Q: An arginine on one strand of the target meets the binder's framework and two of its loops at once. The target is ferrous iron transport protein A from an unclassified spirochete, and the binder is a nanobody.

Target sequence: MEQCMNHLSNIDGLRLTDSSSGSVVRVERFSGGEKLRDKLLSMGLLPGKDIEVISVRKNGPVIVKINDTRIVIGHGMASKIVISPVQN

Starting nanobody: EVQLVESGGGLVQAGDSLRLSCTASGRTSSIYLMAWFRQAPGKEREFVSVILPSYGITDYADSVRGRFSISADSAKNTVYLQMNSLKPEDTAVYYCAVAGGYPDFLLVEEDDFDHWGQGTQVTVSS

How do they fit together?

A: The structures are models, and every binding outcome is a prediction drawn from them. Numbering runs sequentially along each chain, without an antibody scheme. That arginine is the target's R70. The binder's CDR3 pairs backbone to backbone with target R70, V72 and G74, while CDR2 lies across target R57, P61 and I63.

Q: What do the CDR3 mutations F105H and V108G do?

A: They are predicted to weaken binding greatly, leaving no reliable pose. Binder F105 rests against target K39, M43 and M77, and V108 lies against R70 and bonds to its backbone. Histidine may be too polar for the methionines, and glycine may loosen the loop, but their effects cannot be separated.

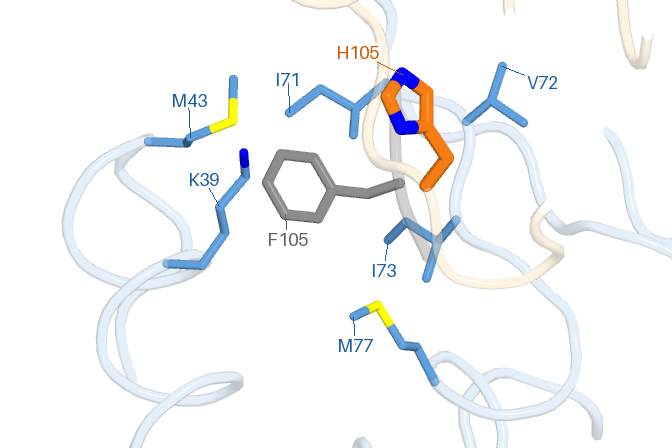
F105H near target K39, M43 and M77, with the old side chain gray, the new one orange and target residues blue. Throughout, dashed lines are the polar contacts of just the one model drawn; some don't hold up in repeat predictions, and the text doesn't count them.

Q: And D59R in CDR2 with L106V in CDR3?

A: Computed binding goes far down, and the pose becomes uncertain. Binder D59 forms a salt bridge with target R70, so an arginine there would probably turn attraction into repulsion. L106 hydrogen-bonds to target V72 through its backbone, and valine may disturb that too.

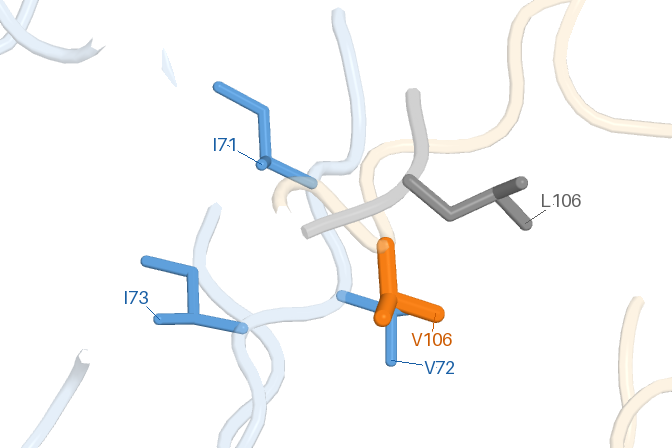
L106V, laid onto the earlier design's pose, beside target I71, V72 and I73.

Q: How about D59Y with L107V?

A: This candidate is far inferior by the score, with no dependable placement. Tyrosine removes the charge that pairs with target R70. In CDR3, L107 touches target M43 and T69, which the shorter valine may struggle to reach. Either loss could matter.

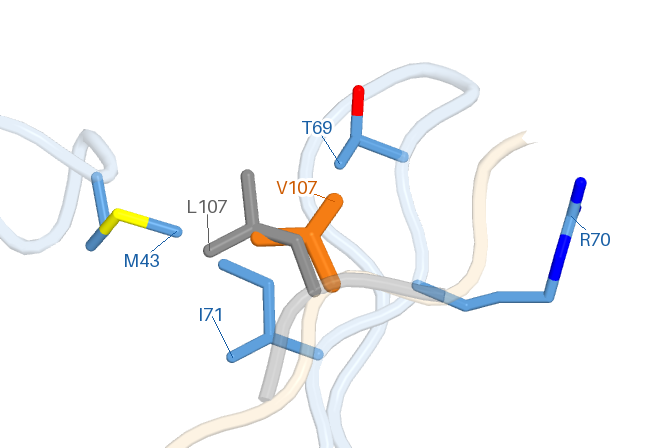
L107V with target M43, T69, R70 and I71.

Q: What happens with Y32Q in CDR1 and Y55N in CDR2?

A: Predicted binding is weaker, and no pose is trustworthy. Binder Y32 covers target V72, while Y55 lies over G60 and P61 and makes a backbone hydrogen bond to R57. Smaller amides plausibly cover these nonpolar spots less well than rings do.

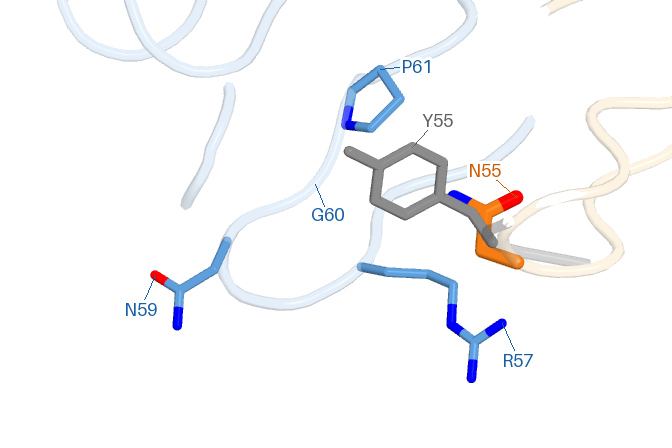
Y55N beside target R57, G60 and P61.

Q: What about L107K alone?

A: It is predicted to strengthen binding, and it becomes the best design so far. Lysine keeps leucine's contacts with target M43 and T69 and adds I71. Its long hydrocarbon stem probably supplies the packing while the charged tip can stay in water.

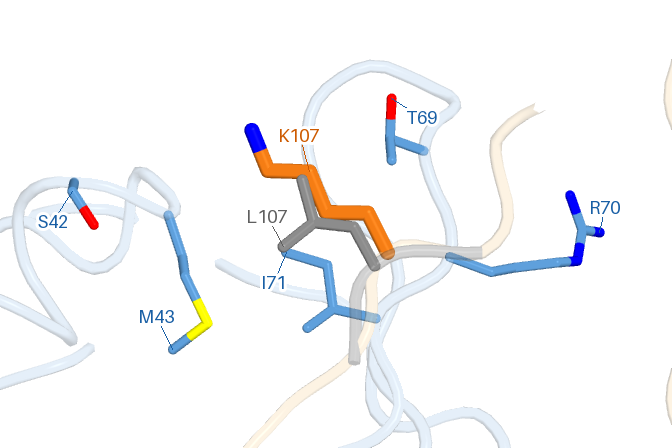
L107K among target M43, T69 and I71.

Q: On that background, what do I57Q in CDR2 and F105I in CDR3 do?

A: Computed binding goes up, and both are carried forward. Binder I57 only rests on target R57, P61 and I63. Glutamine gives up I63 but hydrogen-bonds to S55 and the backbone of P61. I105 retains target K39, M43 and M77 and also reaches I71 and I73, suggesting a closer fit between helices and strand. Elsewhere, binder L52 gains target V72, binder E109 loses a hydrogen bond to T69, and binder R65 nears the like-charged target K65. The credit belongs to the pair.

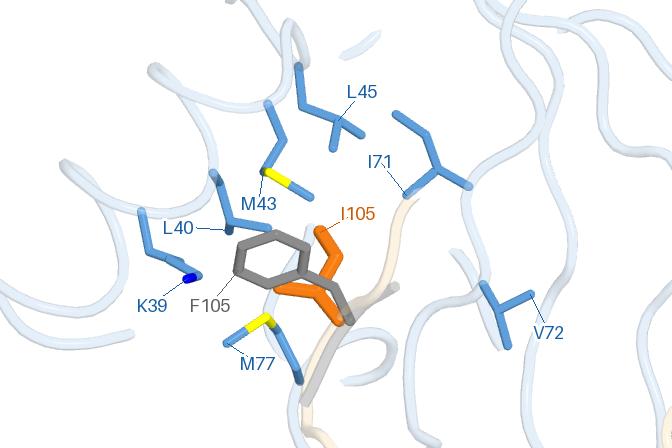
F105I with target K39, M43, I71 and M77.

Q: And lengthening two acids, with D59E and D104E?

A: Together they are predicted to stabilize the complex, so both join the best design so far. Binder E59 still touches target I54 and forms the salt bridge with R70. E104, in CDR3, keeps the backbone bond to target G74 and the contact with M77. These unchanged contacts do not explain the gain.

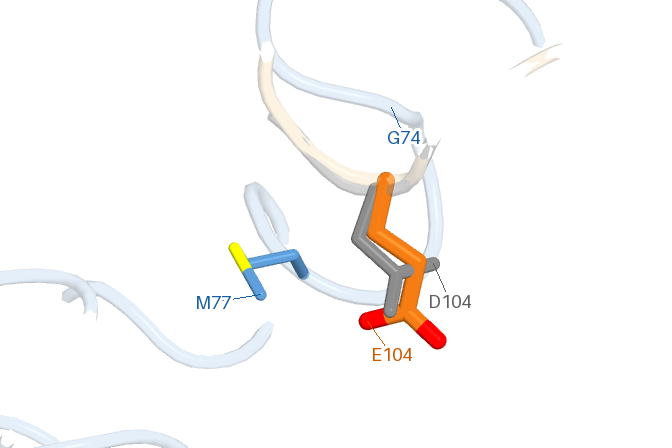
D104E next to target G74 and M77.

Q: What comes of G100L and L106F, both in CDR3?

A: Predicted binding is stronger, and both are kept. Binder position 100 has no lasting contact with the target as either residue, and F106 makes the same backbone bond to V72 as leucine. The larger side chains might steady the loop, but the contacts offer no direct explanation.

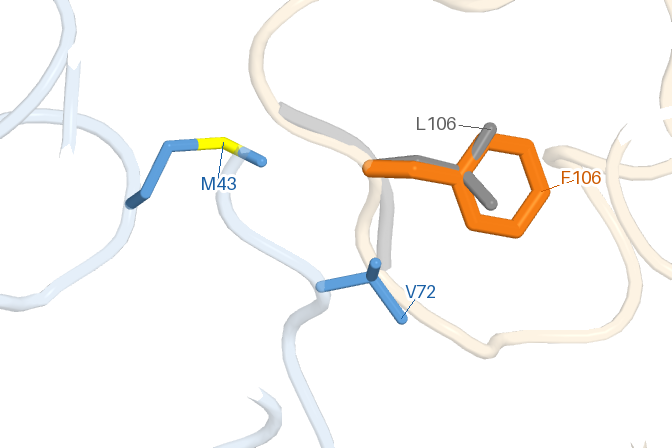
L106F with target M43 and V72.

Q: How do Q57Y and K107Y fare?

A: They are predicted to destabilize the complex severely. Binder Y57 adds contacts with target V56 and I63 and bonds to the backbone of R57 and P61, but loses the hydrogen bond to S55. Y107 trades target M43 and T69 for I71. Binder L52 also slips off P61, and I105 off I71, so the rings may be displacing their neighbors.

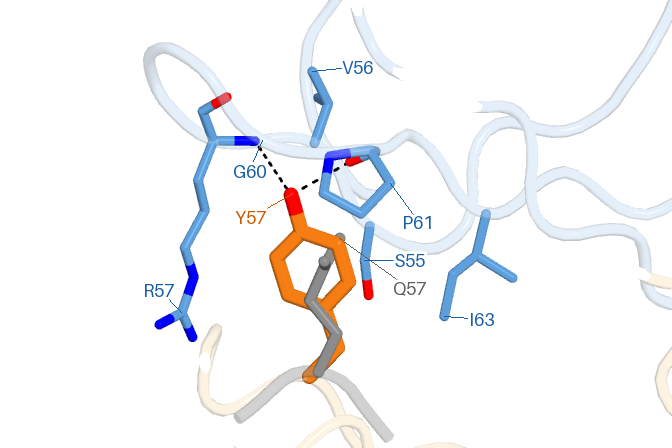
Q57Y with target S55, V56, R57, P61 and I63.

Q: What about Y32E with Q57D?

A: Computed binding drops sharply. Binder D57 gains a salt bridge with target R57 and keeps the bond to S55, but loses the one to the P61 backbone. Binder Y55 now leans on R57, while E32 leaves target V72 and finds no stable partner. The new charge pair apparently cannot make up for the losses.

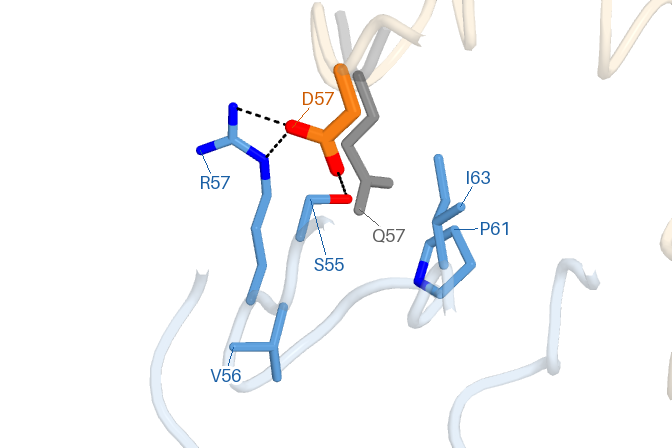
Q57D with target S55, R57 and P61.

Q: And restoring two starting residues, with Q57I and F106L?

A: The candidate is inferior by the score to the best design so far. Isoleucine regains target I63 but cannot make glutamine's hydrogen bonds to S55 and P61. L106 keeps the backbone bond to target V72, although binder L52 loses touch with that valine. This hints that glutamine, phenylalanine or both contribute.

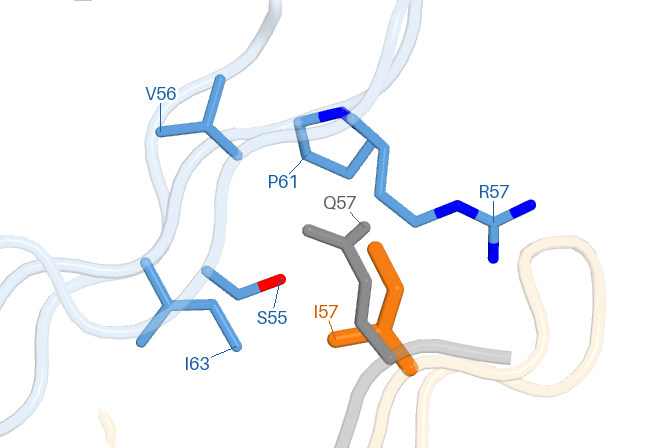
Q57I with target S55, R57, P61 and I63.

Q: What do L33M in CDR1 and L52M in CDR2 do?

A: They are predicted to weaken binding. Binder L33 only grazes target V72, whereas M33 settles against it. M52 adds target I63 to leucine's P61 and V72, but binder Q57 stops packing against S55. Flexible methionines may cost more to order than the added contacts repay.

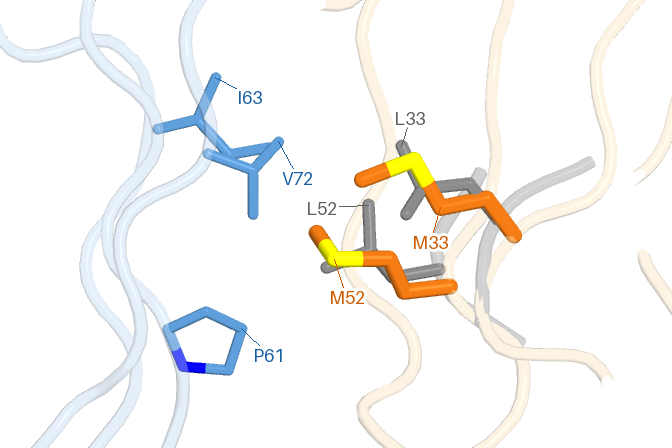
L52M and L33M with target P61, I63 and V72.

Q: What about E59D by itself?

A: Predicted binding is essentially unchanged, and E59 stays. Aspartate keeps the contact with target I54 and the salt bridge with R70, though binder D62 loses its own bridge to R70. Either length of acid seems to serve here.

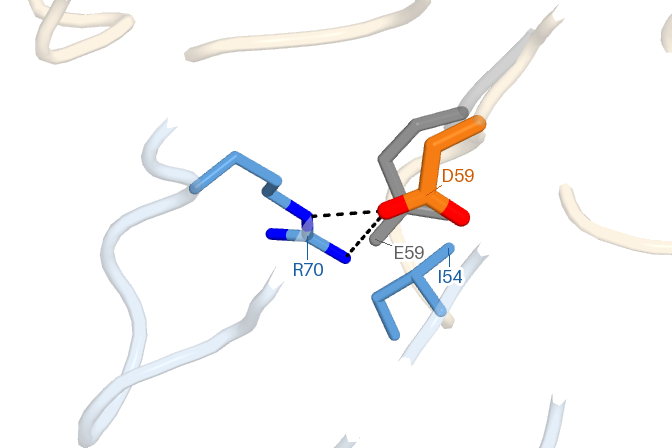
E59D with target I54 and R70.

Q: And E59D together with G56S in CDR2?

A: Computed binding again holds level, and neither is adopted. Binder G56 only brushes target R57, while S56 makes a backbone hydrogen bond to it. D59 behaves as before, and D62 again loses R70. Since E59D alone is neutral, serine appears to add little.

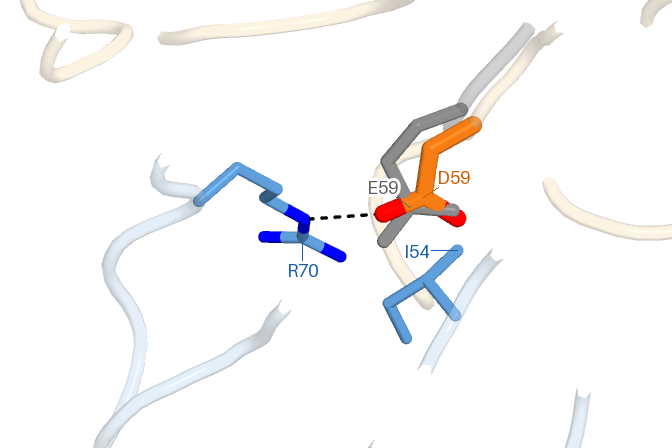
E59D, from the candidate that also carries G56S, beside target I54 and R70.

Q: How about G56H with V108W?

A: Predicted binding is much weaker, with no convincing pose. Histidine adds a ring where glycine skims target R57. Tryptophan adds far more bulk where V108 fits against target R70 and pairs with its backbone. Crowding at either place is plausible.

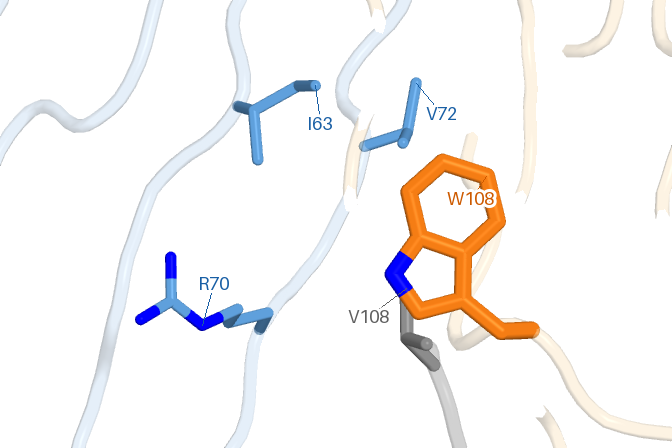
V108W with target I63, R70 and V72.

Q: And F106T alone?

A: It is predicted to destabilize the complex greatly, and the pose is no longer reliable. Binder F106 holds target V72 through its backbone, which threonine could also do, so the contacts do not explain the drop. Leucine and phenylalanine both support a pose, whereas the candidates with valine or threonine do not. A larger nonpolar side chain may be needed to shape CDR3.

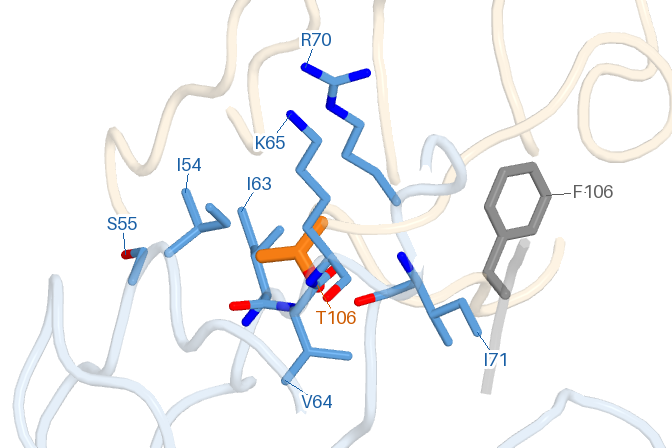
F106T, laid onto the earlier design's pose, with target I63, R70 and I71.

Q: Which design comes out best overall?

A: The one carrying I57Q, D59E, G100L, D104E, F105I, L106F and L107K. Its predicted binding is far stronger than the starting nanobody's, and its modeled interface is confident.

Its sequence: EVQLVESGGGLVQAGDSLRLSCTASGRTSSIYLMAWFRQAPGKEREFVSVILPSYGQTEYADSVRGRFSISADSAKNTVYLQMNSLKPEDTAVYYCAVALGYPEIFKVEEDDFDHWGQGTQVTVSS

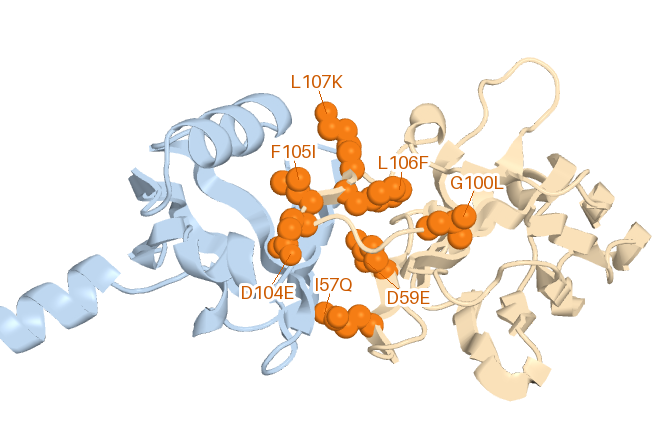
The whole final complex, with the target pale blue, the binder pale orange and side chains that differ from the start as orange spheres.

Q: What does this target want from a binder?

A: The predictions favor a CDR3 whose backbone at 104, 106 and 108 pairs with target G74, V72 and R70. Along it, they favor glutamate at 104, isoleucine at 105 for the nonpolar patch around target M43 and M77, a large nonpolar residue at 106, lysine at 107 against M43 and T69, and valine retained at 108. Around target R70 they favor an acid of either length at binder 59, supported by framework F47, Y60 and D62. Binder Q57 suits the polar groups of target S55 and P61, while Y32, L52 and Y55 cover V72 and P61. Most of these preferences come from paired mutations, so individual credit is uncertain.

The clearest thing to avoid is threonine at 106. The predictions also disfavor candidates that remove the acid at 59, replace the tyrosines at 32 and 55 with smaller polar residues, put rings at 57 and 107, or give 108 a glycine or tryptophan. An extra contact or salt bridge does not by itself mean stronger predicted binding.